# Mutating a minibinder against a bacterial YCII-related domain-containing protein

The target is a bacterial YCII-related domain-containing protein.

Target sequence: MKYLALVYYQEQIMNQMSQQQWDSLNQECMACGEQLQASGHMLGGNALQSVDTATTVRLRDGKITVTDGPFAETKEQLAGFYLLEARDINEAIQLAGKIPPARYGSIEIRPVRELQNEANISGGKGA

Starting binder: SLAELRAELRNAERMARRFERAFRRAAAGGNLGMAAFYEFMYMLQLDRMRYLERQIEEEERRQRQ

Co-folded model of the target and the binder:
Amino acid sequence: MKYLALVYYQEQIMNQMSQQQWDSLNQECMACGEQLQASGHMLGGNALQSVDTATTVRLRDGKITVTDGPFAETKEQLAGFYLLEARDINEAIQLAGKIPPARYGSIEIRPVRELQNEANISGGKGA
Amino acid sequence: SLAELRAELRNAERMARRFERAFRRAAAGGNLGMAAFYEFMYMLQLDRMRYLERQIEEEERRQRQ
């Protein structure tokens, strides 16, 4: 079953970590990376550029409006996402705990709709 | 201190290279999920480096006063 893991953190808090905290994070990332690679739960994802690069677009009554910044102003900003393969929500939660920003931010987990016939229509034929 | 900040910057540079290599290996093997994981770690190192560079510049300016 597929889950989307949305990664949130405050960019300033990540910068403010002590060197000891930073070294611990890096060691954990390498160890968790090896485990995740062996298990095959990570299907894809991307890190996003700083929230400063965000743009929000709306179409209302035939009119497009464009505003700088994220859709919602929040304490923690969307920094990236991963697509996870997990048996259930409990396994998805355990996997999210291995994603490095979970210690300093938040991971929102949302089950993906399993729409089997969309794979043939939407399957990566862009670009 | 400047010495500590410069050591921390060198550490972030070493970690950036390590995560970049892990990213390249995952991408070459077609493992898009792990490539994304290691790319994220690489980007965190770049952000850390930028932060430390600013701290070094600020401390250098302070010491000239």

Every structure here, and every gain, loss or lack of change, is a computed estimate rather than a measurement.

## Mutant 1: F19->V, Q45->R, R48->Q

In the starting binder, F19 rests on target C29 and M30, while Q45 hydrogen-bonds to target W22 and N26. Binder R48 lies against target W22 and hydrogen-bonds to Q19 and the backbone of N15 and M17.

The modelled interaction gets much weaker, so the starting design remains the current lead. No reliable binding pose emerges. Shrinking a hydrophobic contact while disturbing a hydrogen-bond network is probably too much, though the three effects can't be separated.

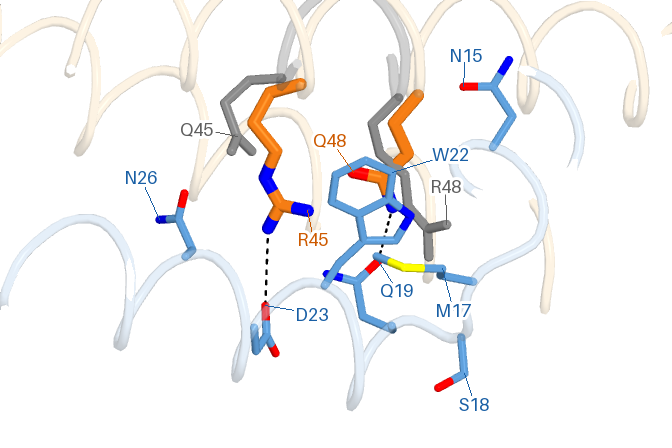
Binder R48->Q and Q45->R, with old side chains in gray, new ones in orange, and target residues including N15, Q19, W22 and N26 in blue. In every panel, a dashed line is a polar contact in that particular model; a bond that most other predictions lack is treated as absent in the text.

## Mutant 2: E8->Y, F19->M, Y38->Q

Binder E8 touches target Q19, F19 covers target C29 and M30, and Y38 lies over target G33.

This combination weakens the modelled interaction. Y8 still reaches target Q19, but M19 only grazes target N26 and Q38 finds no lasting partner. A new hydrogen bond from binder E39 to target N46 doesn't compensate. The likely cost is the lost aromatic cover on the target helix, where glycine leaves room for a flat ring.

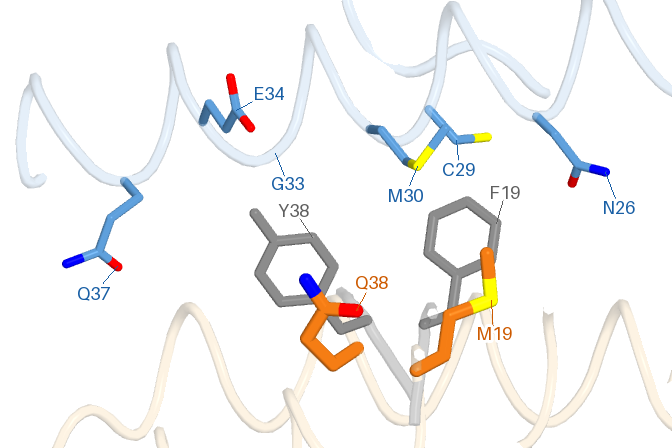
F19->M and Y38->Q, shown with target N26, C29, M30 and G33.

## Mutant 3: N11->Y, G33->M, F37->V

Binder N11 hydrogen-bonds to target Q19, and the binder's own G33 skims target M42, L43 and G44. Binder F37 nestles among target G33, L36, M42, Y82 and P100.

The result is a much weaker modelled interaction, with no trustworthy placement of the binder. Valine probably underfills the hydrophobic site around F37, and methionine may not fit where glycine approaches the target.

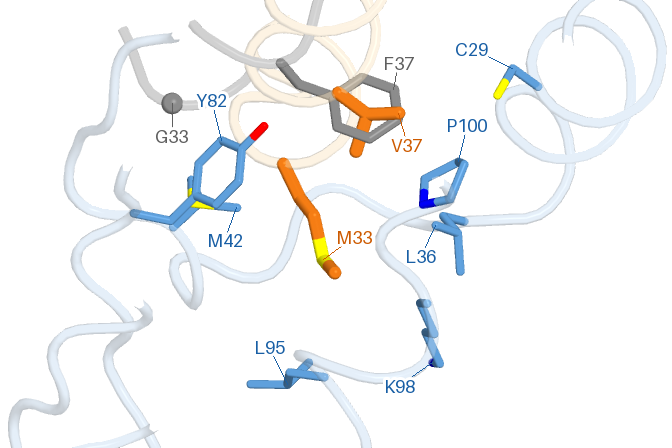
F37->V and G33->M, with target L36, M42, Y82 and P100.

## Mutant 4: R18->Y, G33->W

Binder R18 leans on target M30, while binder G33 makes only glancing contact with target M42, L43 and G44.

The modelled interaction weakens sharply, and the pose becomes uncertain. Both mutants with a bulky residue at binder position 33 behave this way, which suggests limited room there, although neither tests that mutation alone.

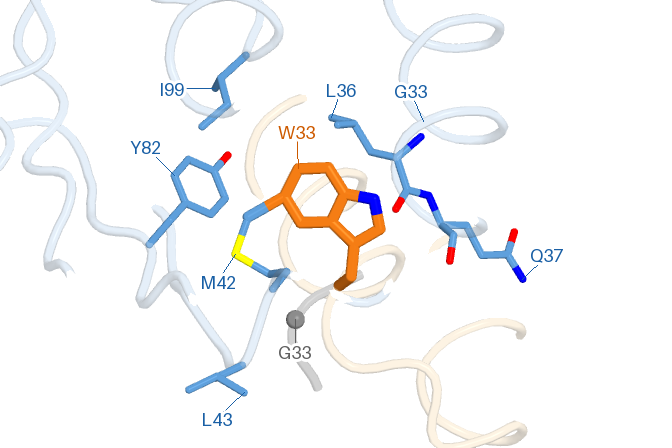
Binder G33->W, with target L36, Q37, M42 and L43.

## Mutant 5: E8->Q, M34->N

Binder E8 contacts target Q19, and M34 stretches across target G33, L36, Q37 and M42.

Here the modelled interaction gets weaker. Q8 preserves its contact, whereas N34 retains only target Q37. Position 34 is the likelier cause, since a short, polar asparagine is a poor substitute for methionine against target L36 and M42.

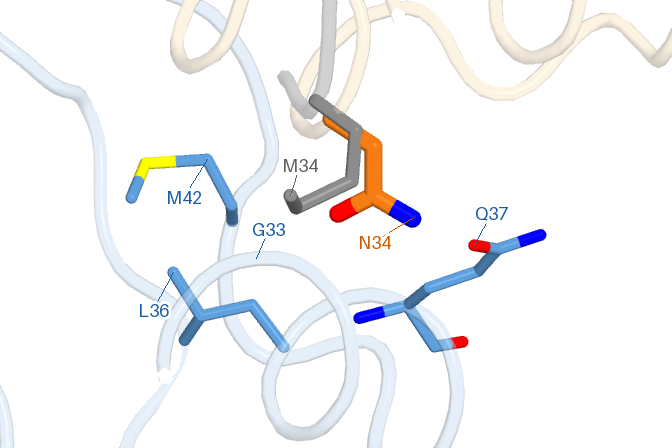
M34->N, with target G33, L36, Q37 and M42.

## Mutant 6: E8->I, F37->L, Y51->F

Binder E8 and Y51 touch target Q19 and N15, respectively. F37 occupies the site lined by target G33, L36, M42, Y82 and P100.

Compared with the current lead, the modelled interaction is weaker. F51 keeps its contact and I8 hardly reaches target Q19. L37 holds on to target Y82 alone, and binder M34 loses target L36 and M42. Hydrophobicity is apparently not enough at position 37, where the ring's breadth seems to matter.

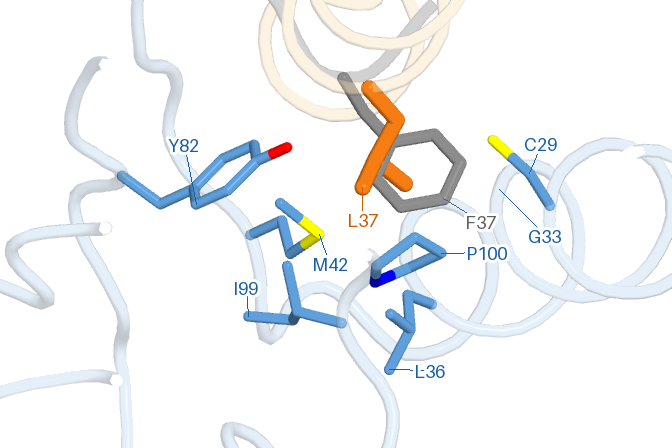
F37->L, with target L36, M42, Y82 and P100.

## Mutant 7: Y38->R, Q45->Y

Binder Y38 covers target G33. Q45 sits against target W22 and hydrogen-bonds to both W22 and N26.

A much weaker modelled interaction follows, with no dependable pose whose contacts could explain it. Flexible, charged arginine may be a poor cover for glycine, or the tyrosine may be awkward to accommodate.

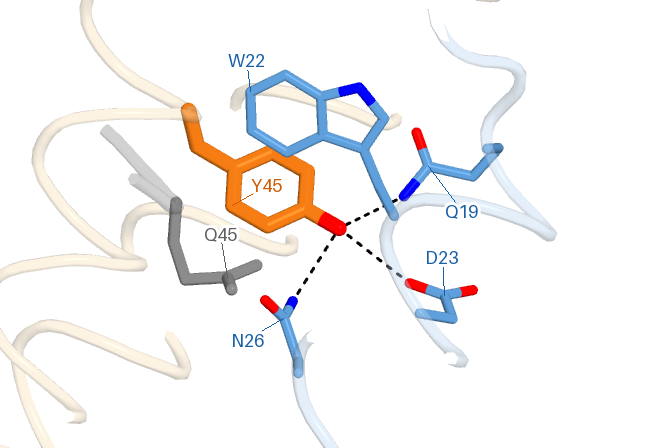
Q45->Y, with target Q19, W22, D23 and N26.

## Mutant 8: A36->Y, F37->V, Q45->F

Binder A36 tucks against target G45 and Y82, beside F37 in its hydrophobic site. Q45 supplies hydrogen bonds to target W22 and N26.

Together these make the modelled interaction far weaker, and the binder has no convincing placement. Tyrosine may crowd the target strand while valine again leaves a gap. With those two suspects present, little can be concluded about Q45->F.

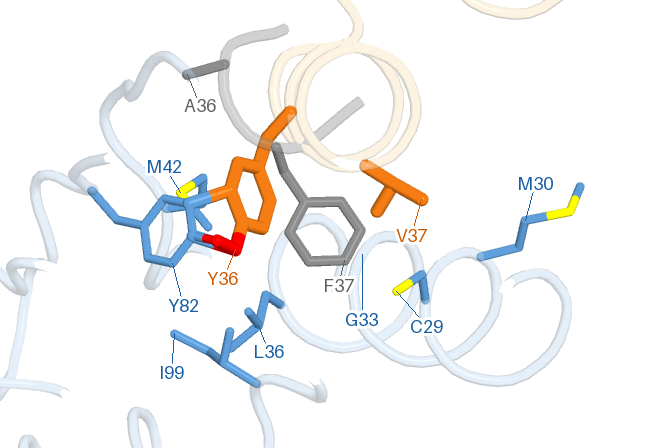
F37->V and A36->Y, with target G33, L36, M42 and Y82.

## Mutant 9: E8->Y, N11->S, M15->A

On the binder's first helix, E8 touches target Q19, N11 hydrogen-bonds to it, and M15 rests on target N26.

The modelled interaction is essentially unchanged, and the current lead stays. Y8 maintains its contact, while S11 and A15 only brush the target. Binder F19 picks up target N26 and F37 picks up target C32, so the lost contacts are presumably minor or easily offset.

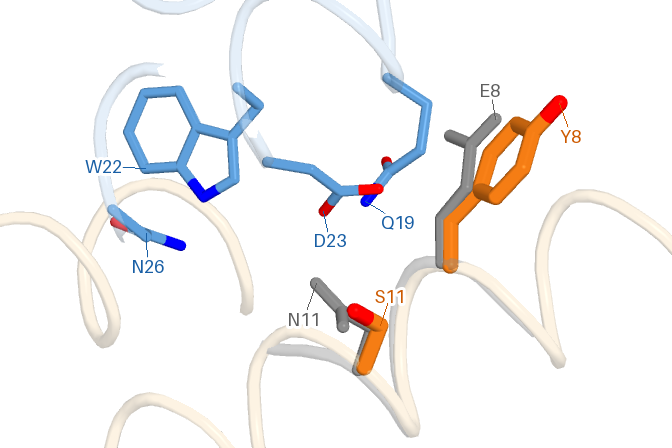
N11->S and E8->Y, with target Q19, W22, D23 and N26.

## Mutant 10: E8->H, R18->A

Binder E8 lies against target Q19, and R18 against target M30.

The modelled interaction holds about level, so neither mutation is kept. H8 adds a hydrogen bond to target Q19, binder N11 switches its bond to target D23, and A18 makes no persistent contact. These positions look tolerant, although a gain and a loss could be cancelling.

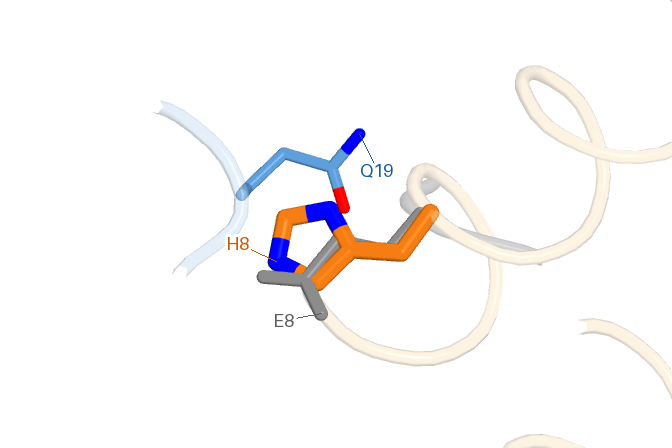
E8->H, with target Q19.

## Mutant 11: E8->K, A36->V, R48->H

Binder E8 contacts target Q19, and A36 fits against target G45 and Y82. R48 rests on target W22 while hydrogen-bonding to Q19 and the N15 and M17 backbone.

This set leaves the modelled interaction much weaker and the pose unresolved. Histidine lacks arginine's reach, and branched valine may crowd the target strand. Either could account for the loss.

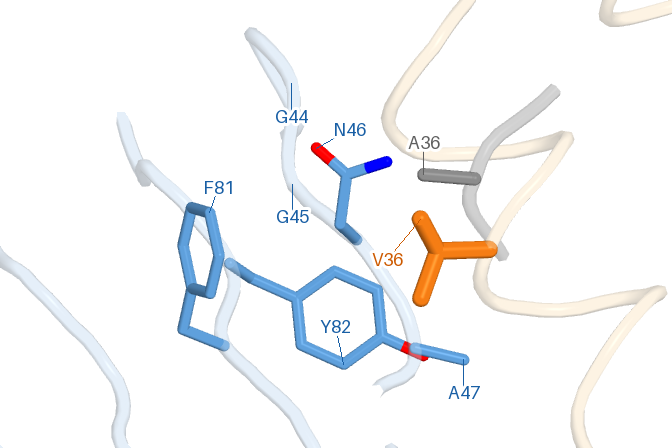
A36->V, with target G44, G45, N46 and Y82.

## Mutant 12: A26->N, A36->G, Y51->H

Binder A26 has no regular partner on the target. A36 meets target G45 and Y82, and Y51 touches target N15.

The modelled interaction gets stronger, and this mutant becomes the current lead. Binder N26 hydrogen-bonds to target Q37, and H51 keeps the contact with target N15 while adding a bond to its backbone. G36 just skims target G45. The added polar contacts plausibly help, and glycine may ease a tight fit, but no mutation can be credited individually.

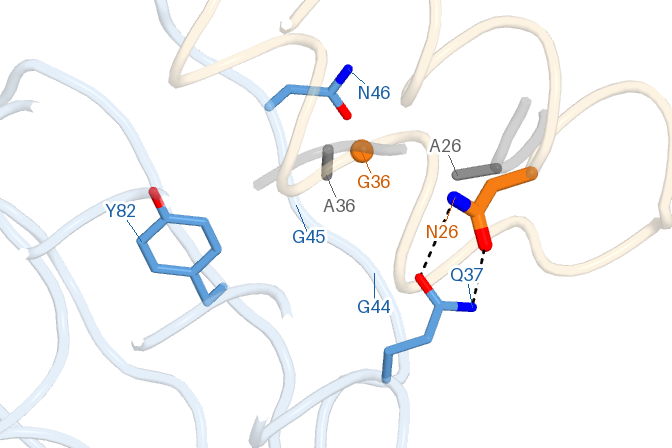
A36->G and A26->N, with target Q37, G45 and Y82.

## Mutant 13: N11->T, N31->S

In the current lead, N11 hydrogen-bonds to target D23, and the loop residue N31 lightly touches target Q37 and M42.

There is no appreciable change in the modelled interaction, and both mutations are dropped. T11 only grazes target Q19 and D23, as S31 does target Q37. Binder Q45 also loses target W22, and R48 its bond to target M17. These particular contacts seem dispensable.

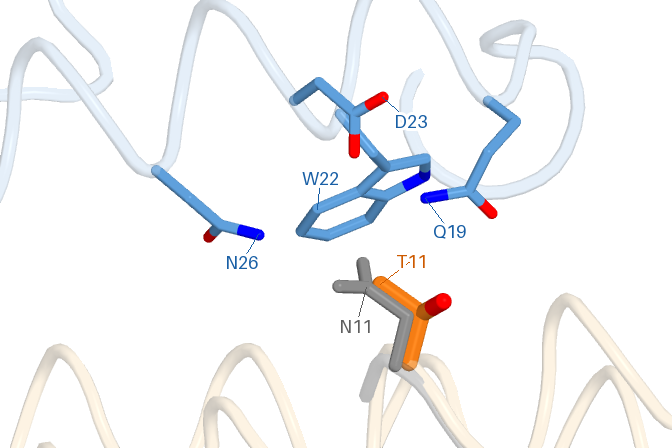
N11->T, with target Q19, W22, D23 and N26.

## Mutant 14: M15->A, Q45->F

Binder M15 now lies on target N26 and M30. Q45 touches target W22 and hydrogen-bonds to it and to target N26.

The pair strengthens the modelled interaction, and both mutations join the current lead. F45 gives up the hydrogen bonds but spreads across target W22, L25 and N26. A15 scarcely reaches target N26, which gains a bond from binder R18.

An aromatic ring against tryptophan and leucine is the likely benefit, especially as M15->A appeared in the neutral mutant 9, though alanine might also make room for it. Mutant 8 carried Q45->F too, a reminder that companion mutations can hide a useful one.

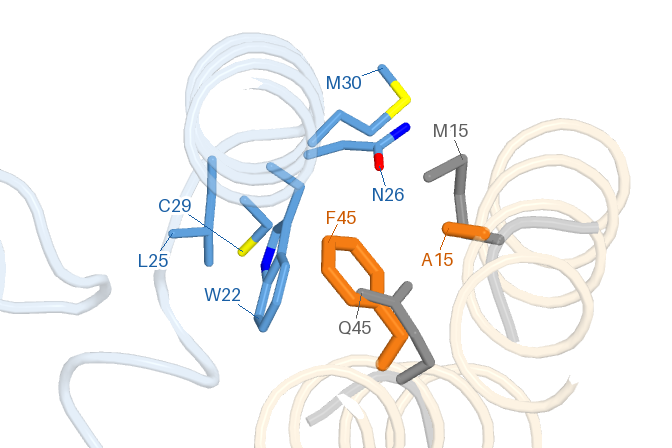
Q45->F and M15->A, with target W22, L25, N26 and M30.

## Mutant 15: F19->Y, F40->M

Binder F19 sits on target C29 and M30. F40 lies across the target's sheet, touching V7, N46, A47, G80 and Y82.

The modelled interaction comes out weaker, even though Y19 keeps its contacts and adds hydrogen bonds to target N26. M40 loses target V7 and N46, binder R18 loses its bond to target N26, and F45 slips off target L25. Reduced coverage of the sheet probably hurts, and the tyrosine may merely displace an existing hydrogen bond.

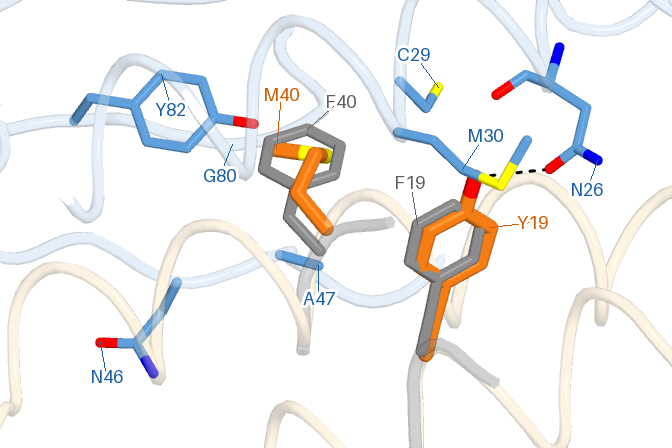
F40->M and F19->Y, with target N26, C29, M30, A47 and Y82.

## Mutant 16: F45->S, R48->F

Binder F45 covers target W22, L25 and N26. R48 also rests on target W22 and hydrogen-bonds to Q19.

Against the current lead, the modelled interaction is far weaker. S45 touches only target W22, while F48 contacts target M17, Q19 and W22 without any hydrogen bond. Serine likely leaves the hydrophobic patch underfilled, and phenylalanine cannot take over arginine's polar role.

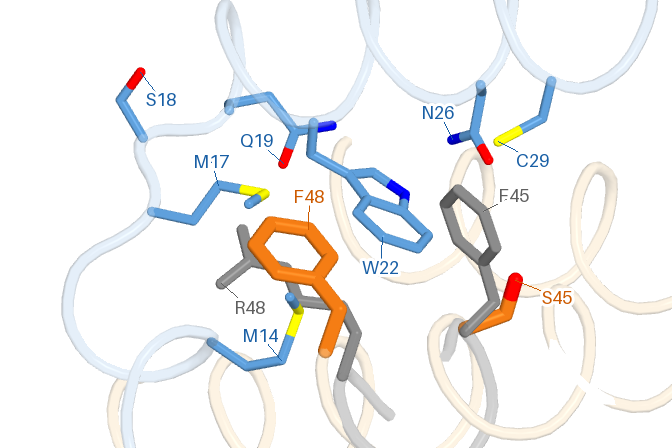
R48->F and F45->S, with target M17, Q19, W22 and N26.

## Mutant 17: F37->R, F40->Y

Binder F37 is surrounded by target C32, G33, L36, M42 and Y82, and F40 by target V7, N46, A47, G80 and Y82.

The modelled interaction weakens greatly, leaving no credible pose. Burying arginine's charge in a hydrophobic site is the most plausible cause, although the added hydroxyl at position 40 could contribute.

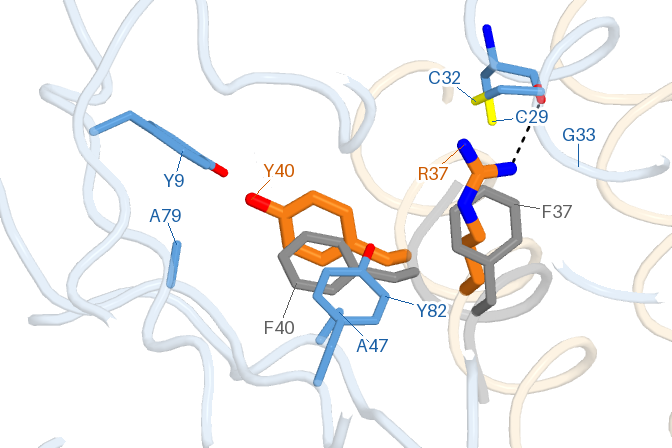
F37->R and F40->Y, with target C32, G33, A47 and Y82.

## The resulting design and what the target wants

The best design is mutant 14, which carries M15->A, A26->N, A36->G, Q45->F and Y51->H. Its modelled interaction is much stronger than that of the starting binder.

Final sequence: SLAELRAELRNAERAARRFERAFRRNAAGGNLGMAGFYEFMYMLFLDRMRHLERQIEEEERRQRQ

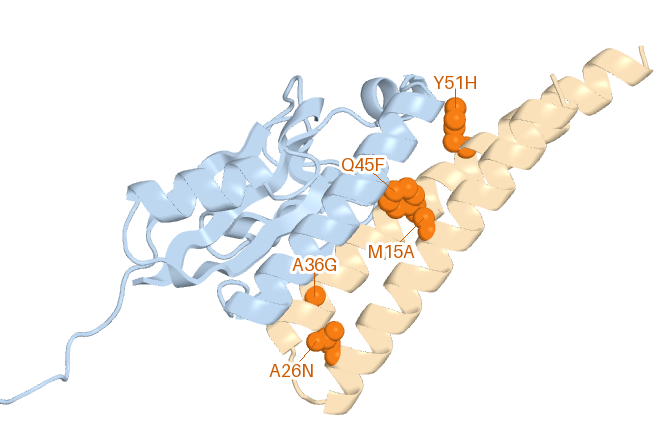
The whole final complex, with the target in pale blue, the binder in pale orange and side chains that differ from the start as orange spheres.

The predictions favor a broad hydrophobic face on the binder's second helix: M34 and F37 against target L36 and M42, Y38 over target G33, F40 on the sheet, and F45 against target W22 and L25. From the first helix, F19 adds cover for target C29 and M30. Since every mutant combines changes, these assignments remain inferences.

Around that face, they favor hydrogen-bonding side chains: binder R48 for target Q19, N26 for target Q37, and H51 for the backbone of target N15. Binder positions 33 and 36 appear best kept small, while 8, 11, 15 and 18 tolerate some variation.

The predictions argue against shrinking or charging binder position 37, adding bulk at 33 or 36, replacing R48, or trading the central hydrophobic side chains for short polar ones.